# Side-chain swaps in a minibinder for a Lactobacillaceae response regulator

The target was a response regulator from Lactobacillaceae.

Target sequence: MFPIYLLEDDSKQRANFAAIIKNTIMIHDLAMGLICETDNSQTLMNFVDQTHQGLFFLDMQIGKQKDEGLSTAMKIREQIVGAQIVFITTHDELSILTLERKVSPLDYILKDKGLDNIKQNIIEDILKVNDLLKSDEYKRENMFNYHIGTQYYSIPISEIIYLSTSKLNPHRVTLITKTKRPNLSAI

Starting binder: SEEAEIVRRLLDDLIAVIEELKENGIDEESREFLRQERISLLEELFENGGDFEEIKKYYRYFKRNL

Co-folded model of the target and the binder:
């Protein structure tokens, strides 16, 4: 189950966003779960210490700290390189800081465009992450493994054009791939 | 109420779609059509004020037991 996390200090907005997330998971039958919905960045970070993946919906401002969400995102990025981070905030002016701090968020959702807009962007981002997860799983399951002597190699099956035996040397198998250089045979 | 009757009808339709999705031997085109029907029914349920925990209980029950 892929974990989703929500950090938002307004209790009504937090409930609205949590409902959108939960409904999307059920509607699309996703292998995901909303693990944490909180108003406290430290509560969120306690989960981050125990995980190596996730989709994080963060408000930039928590309480009076206008950039606490950004600071939380930086900590998440430091611990989870592949974390998917989405900001949901009123602060358009802080978006440039995500570039300066190299947070690389998946999306930046402005609250002032209304709840219907926020809903559509949350749904789109969840489905986008689901597509990325399917792509990664497909790549892992479709790997061809071979070795030459004691050296192991792994290539995607989609890279293989053909396998053939050589009439000149029947103990060799020629592996041709989509890369620029054809691979040499392995026994 | 009228809203409650709409939700009940939508739940009945959802159960029927889930039961059809469990049928052995349905082709992939029919399966995809039924998946889209399930999505639409769930969307309508939430739009008509269907309770998440109630829908979750029915959805998991029928999906597991069928």
């Amino acid at each position: 189950m892929f974990p989703i996390y929500l950090l938002e200090d307004d209790s009504k907005q937090r409930a609205n966003f949590a409902a959108i997330i939960k409904n999307t998971i059920m509607i699309h039958d996703l292998a995901m779960g909303l693990i944490c919905e909180t108003d406290n960045s430290q509560t969120l970070m306690n989960f981050v210490d125990q995980t190596h993946q996730g989709l994080f919906f963060l408000d930039m401002q928590i309480g009076k700290q206008k950039d606490e969400g950004l600071s939380t995102a930086m900590k998440i990025r430091e611990q989870i390189v592949g974390a998917q981070i989405v900001f949901i905030t009123t602060h358009d002016e802080l978006s440039i800081l995500t570039l300066e701090r190299k947070v690389s968020p998946l999306d930046y959702i402005l609250k002032d465009k209304g709840l219907d807009n926020i809903k559509q962007n949350i749904i789109e981002d969840i489905l986008k992450v689901n597509d990325l997860l399917k792509s990664d799983e497909y790549k892992r399951e479709n790997m061809f493994n071979y070795h030459i002597g004691t050296q192991y190699y792994s290539i995607p099956i989609s890279e293989i054009i053909y396998l053939s035996t050589s009439k000149l040397n029947p103990h060799r198998v020629t592996l041709i791939t989509k890369t620029k250089r054809p691979n040499l045979s392995a026994i | 109420s009228e809203e409650a009757e709409i939700v009940r009808r939508l739940l009945d339709d959802l159960i029927a779609v889930i039961e059809e999705l469990k049928e052995n031997g349905i082709d992939e085109e029919s399966r995809e059509f039924l998946r889209q029907e399930r999505i639409s029914l769930l969307e309508e349920l939430f739009e008509n004020g269907g309770d998440f925990e109630e829908i979750k209980k029915y959805y998991r029950y029928f999906k597991r037991n069928l």

Nothing was tested at the bench; all structures and effects on binding were computed.

## The binder's helices around target M26

The first mutant swapped L to I at position 42, in binder helix 2, and Y to F at position 59, in helix 3. L42 had packed against target M26 and I27, while Y59 hydrogen-bonded to target D29. Introduced into this binder, the pair was a large setback for predicted binding. No reliable pose emerged. Phenylalanine lacks the hydroxyl needed for that hydrogen bond, although the altered branching at 42 may also have mattered.

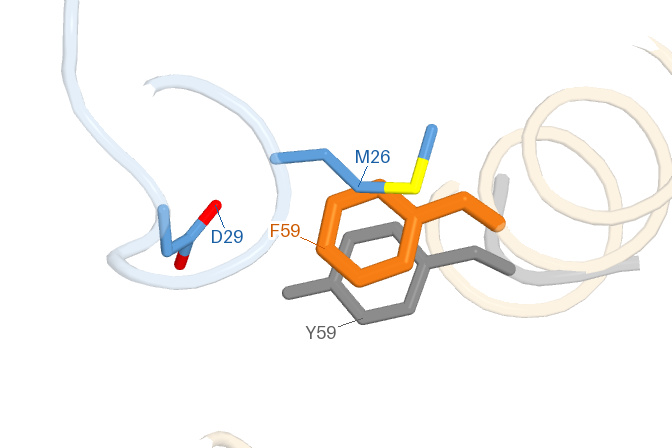
Y to F at position 59, laid onto the earlier pose near target M26 and D29, with the old side chain gray, the new one orange and target residues blue. Each close-up shows one of several predicted models, with close polar atoms joined by dashes; the text counts only contacts that most of the models share.

The next mutant swapped F to Y at position 52 and Y to H at position 59. In helix 3, F52 had rested on target K22, N23 and M26, and Y59 had bonded to target D29. Predicted affinity improved, and this became the working design. Y52 kept contact with target K22 and M26, and H59 packed on M26. Rings bearing polar groups may suit this partly polar surface, but neither swap could be credited alone.

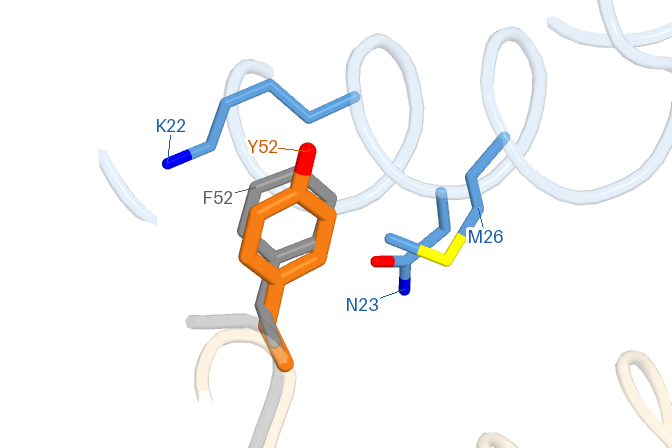
F to Y at position 52, beside target K22, N23 and M26.

E to Q at position 43, in helix 2, was then combined with Y to F at position 52. E43 had touched target I27, and Y52 target K22 and M26. The swaps sharply weakened predicted affinity. The complex could not be modelled with confidence, leaving it unclear whether the lost charge, the lost hydroxyl or both were responsible.

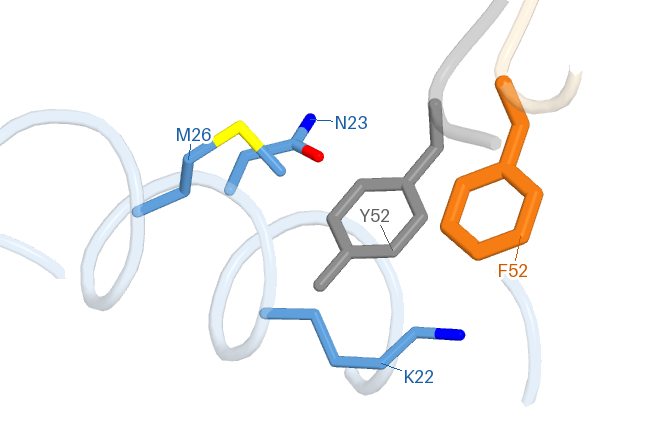
Y to F at position 52, laid onto the earlier pose beside target K22, N23 and M26.

## The aromatic contacts and their surroundings

Another mutant carried F to H at position 46 and K to Y at position 63. F46, in helix 2, had covered target N23, M26 and I27, while K63, in helix 3, formed a salt bridge with target D29. In this binder, the combination was a major setback for modelled binding. No dependable pose was found. The swaps made a hydrophobic contact more polar and removed a complementary charge, and either could have been costly.

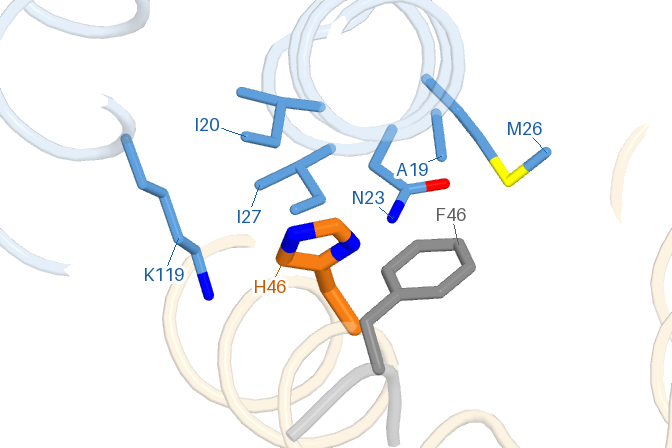
F to H at position 46, laid onto the earlier pose near target N23, M26 and I27.

Next came Y to Q at position 52 and H to R at position 59. Both old rings had leaned on target M26, with Y52 also reaching target K22. Computed affinity worsened greatly. The binder's placement became uncertain, perhaps because flexible polar chains offer methionine a poorer packing surface than flat rings do.

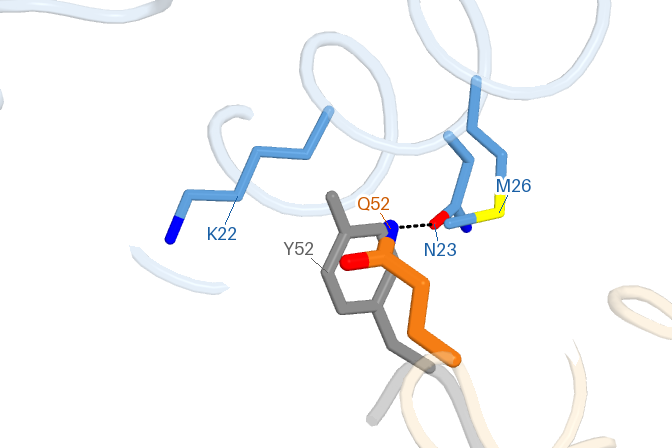
Y to Q at position 52, beside target K22, N23 and M26.

In helix 2, R to K at position 38 accompanied F to E at position 46. R38 had only grazed target M26, I27 and D29, whereas F46 lay against target N23, M26 and I27. This pair was predicted to weaken affinity severely. It gave no trustworthy pose. Placing a carboxylate against hydrophobic residues seemed the likelier cause, though the swap at 38 was not tested separately.

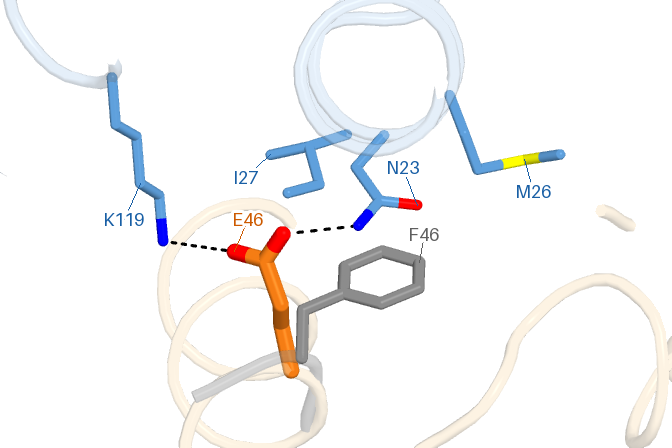
F to E at position 46, with target N23, M26, I27 and K119.

The following mutant swapped E to H at position 43 and Y to L at position 52, whose old side chains had met target I27 and target K22 and M26, respectively. Together they were a setback for predicted binding. The pose shifted: H43 touched target I27 and I123 and hydrogen-bonded to H28, while L52 met target N23, M26 and I27. Binder E47 gained a salt bridge to target K119. However, binder F46 left target M26 and I27 for I20 and K119, and binder H59 lost target M26. The new contacts apparently did not repay the loss of the original packing.

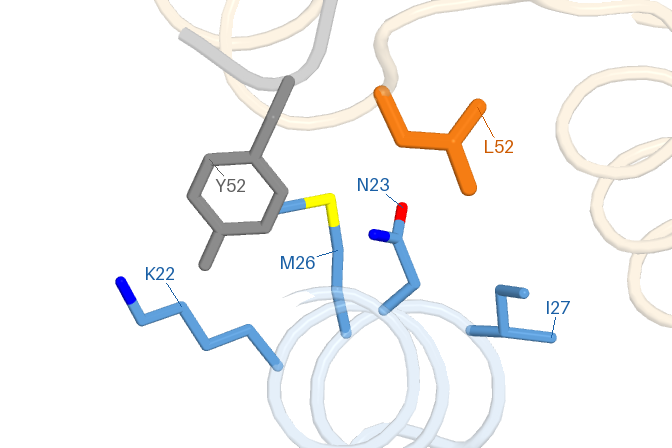
Y to L at position 52, with target K22, N23, M26 and I27.

## Helix 2 against target M26 and I27

A single swap followed, L to M at position 42. In the working design, L42 had packed only on target I27. Predicted affinity improved greatly, and the mutant became the working design. M42 reached both target M26 and I27, probably because its unbranched, flexible chain could adapt to the surface while remaining hydrophobic.

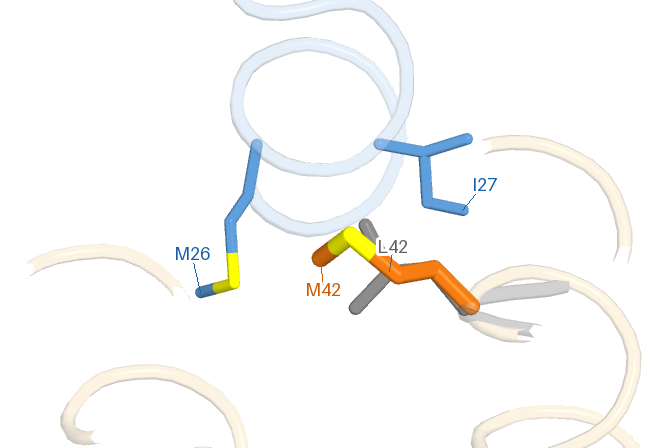
L to M at position 42, facing target M26 and I27.

F to D at position 46 replaced the ring that had covered target N23, M26 and I27. The swap weakened computed affinity drastically. D46 formed a salt bridge with target K119 instead, and binder E43, Y52 and K56 lost their contacts with target I27, K22 and M26, respectively. An ion pair seemed a poor substitute for a ring that may also have held neighbouring contacts in place.

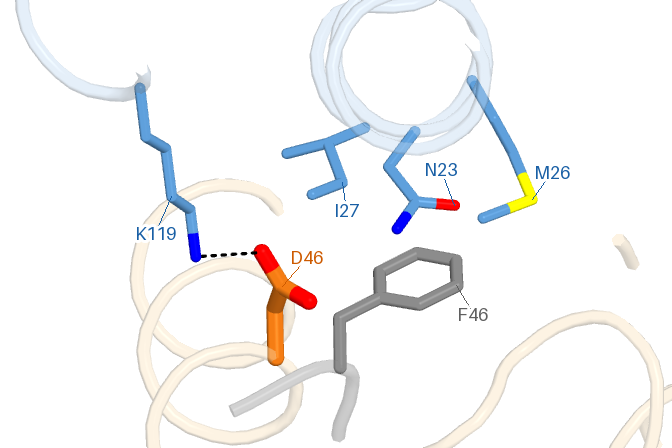
F to D at position 46, with target N23, M26, I27 and K119.

M to V at position 42 was then paired with K to R at position 63. M42 had spanned target M26 and I27, and K63 had both packed on target D29 and formed a salt bridge with it. The pair was an improvement for predicted binding, and both swaps passed into the working design. V42 touched only target I27, R63 kept the salt bridge, and binder F62 newly packed on target D29. Compact valine may have let the helices settle differently, or arginine may have suited the carboxylate better.

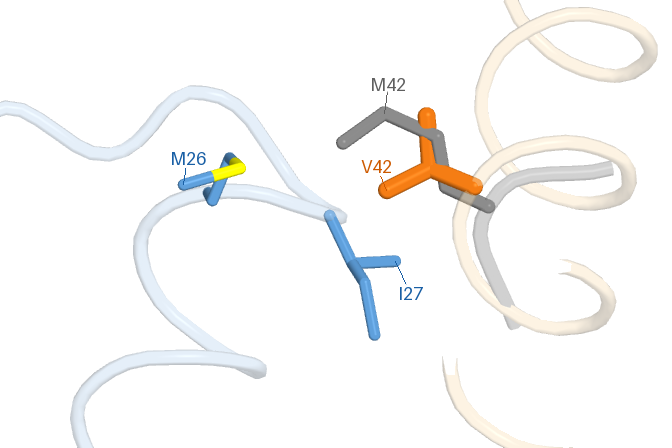
M to V at position 42, facing target M26 and I27.

The next mutant swapped V to L at position 42, where valine had rested on target I27. Modelled affinity worsened sharply. L42 still touched target I27, but binder F62 lost target D29. Because both the longer methionine and the smaller valine had outperformed leucine, the likely problem was the shape of its branched tip more than its size.

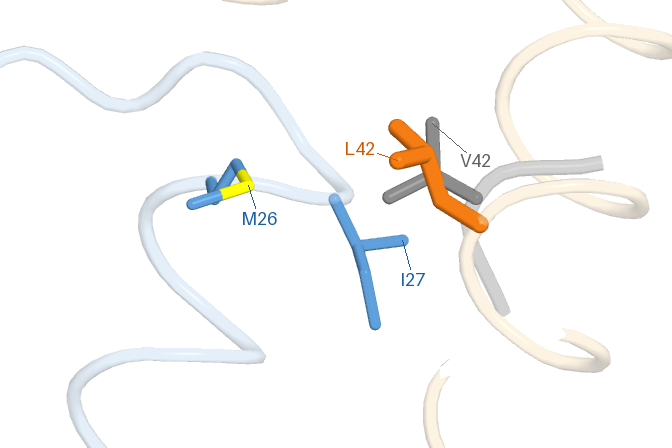
V to L at position 42, facing target M26 and I27.

V to L at position 42 was also tried with Y to I at position 52. V42 had contacted target I27, and Y52 target K22 and M26. These swaps greatly weakened predicted affinity. In a shifted pose, L42 retained target I27, while I52 packed on target N23, M26 and I27 and made a backbone hydrogen bond with N23. Binder F46 gained target I20 and K119, but binder R38, I39 and E43 all lost their contacts with target I27. Both mutants with an aliphatic residue at 52 had now shifted, suggesting that the ring helped position the binder, although L42 was costly enough alone.

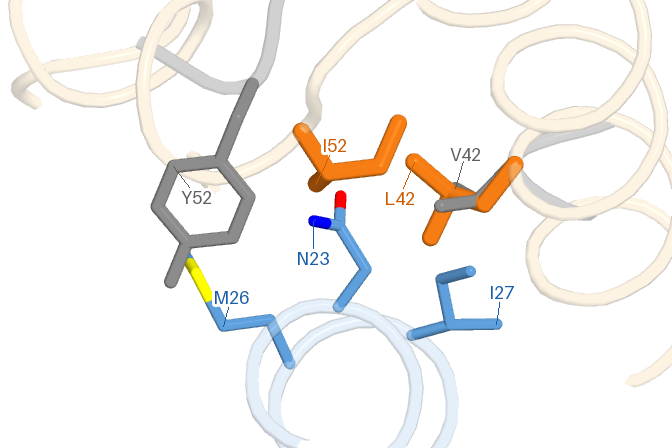
Y to I at position 52 and V to L at position 42, with the old binder laid onto the new pose near target N23, M26 and I27.

## Around target I27 and D29

F to Y at position 46 added a hydroxyl to the ring lying on target N23, M26 and I27. Introduced alone, it was a large setback for predicted binding. No convincing pose remained. The hydroxyl may have lacked room or a hydrogen-bonding partner, in keeping with the poor showing of every more polar residue tried here.

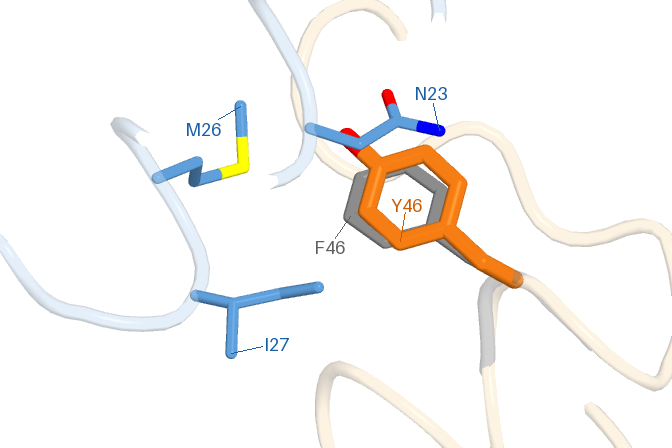
F to Y at position 46, laid onto the earlier pose beside target N23, M26 and I27.

E to T at position 43 shortened and neutralized a side chain that had packed on target I27. Predicted affinity was roughly maintained, and the working design kept E43. T43 only brushed target I27, so neither the charge nor close packing here appeared essential.

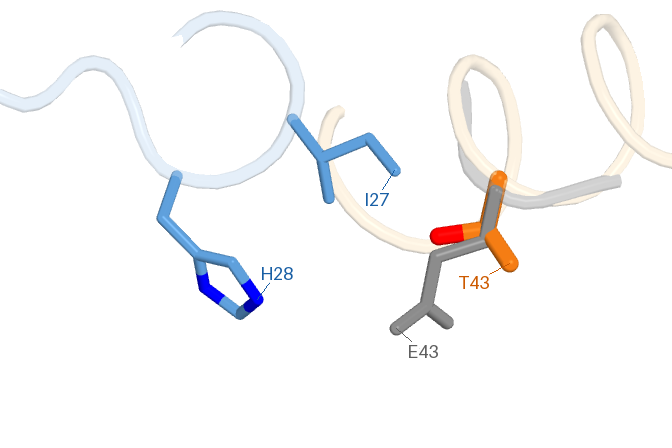
E to T at position 43, near target I27 and H28.

E to L at position 43 came with F to Q at position 62, in helix 3. E43 had touched target I27, and F62 target D29. The pair was expected to weaken affinity heavily. The binder could not be placed reliably. Since position 43 had tolerated threonine, loss of the F62 ring was a plausible cause, though leucine might have been tolerated less well.

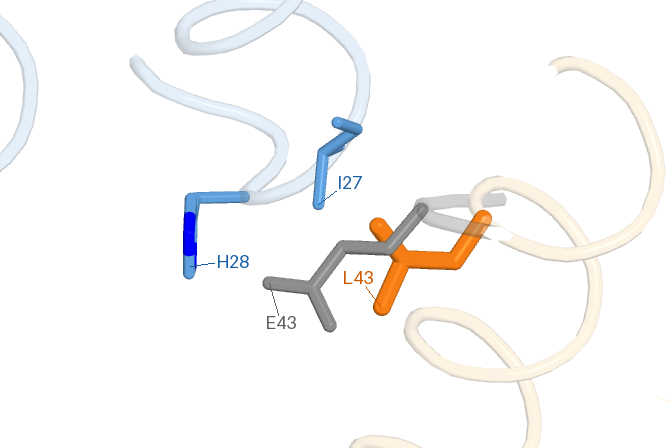
E to L at position 43, near target I27 and H28.

In helix 3, I to R at position 55 was combined with F to H at position 62. I55 had packed on target M26, and F62 on target D29. For this binder, the swaps were a severe setback for computed binding. The pose was again uncertain. A charge beside methionine and a smaller, more polar ring at 62 could each have disturbed the packing.

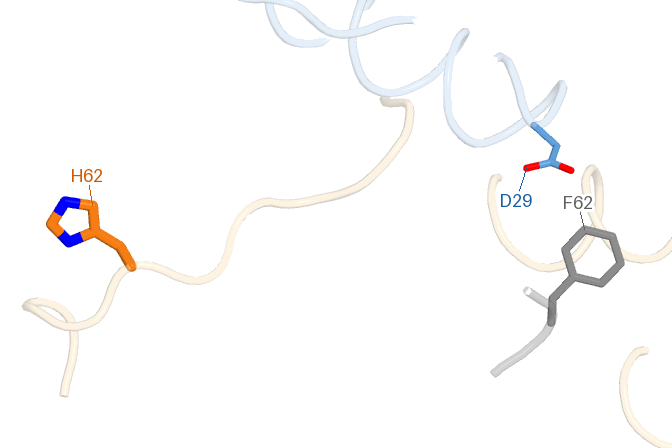
F to H at position 62, laid onto the earlier pose near target D29.

## What the target wants from a binder

The best design carried V42, Y52, H59 and R63. Its predicted binding was far better than that of the starting binder, and its interface was modelled with confidence.

Final binder: SEEAEIVRRLLDDLIAVIEELKENGIDEESREFLRQERISLVEELFENGGDYEEIKKYHRYFRRNL

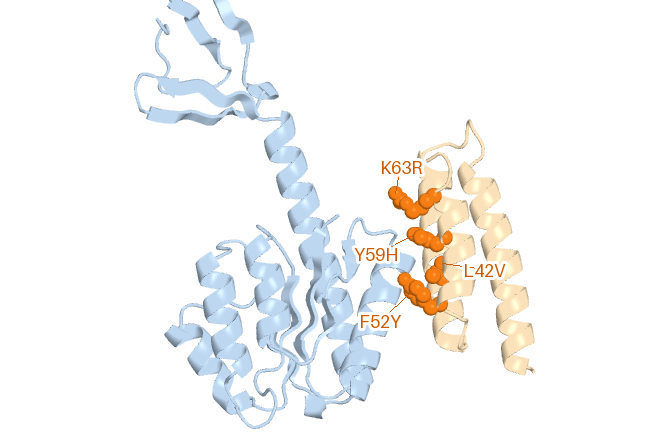
The final complex, with the target pale blue, the binder pale orange and side chains that differ from the start as orange spheres.

The predictions favored hydrophobic packing around target M26 and I27, bordered by polar contacts. Binder F46 covered both residues and N23, and even tyrosine could not replace it. Position 42 favored valine or methionine over leucine, and position 43 accepted glutamate or threonine. Binder I39 also packed on target I27, and R38 hydrogen-bonded to its backbone.

In helix 3, Y52, I55, K56 and H59 lined target M26. Target D29 received a hydrogen bond from binder H59, packing from F62 and a salt bridge from R63. Mostly on the evidence of paired swaps, the predictions favored rings at 52 and 62, a hydrophobic residue at 55, a hydrogen-bonding ring at 59 and a positive charge at 63. They argued against polar groups at 46, leucine at 42, and trading the packing on target M26 and I27 for contacts near K119.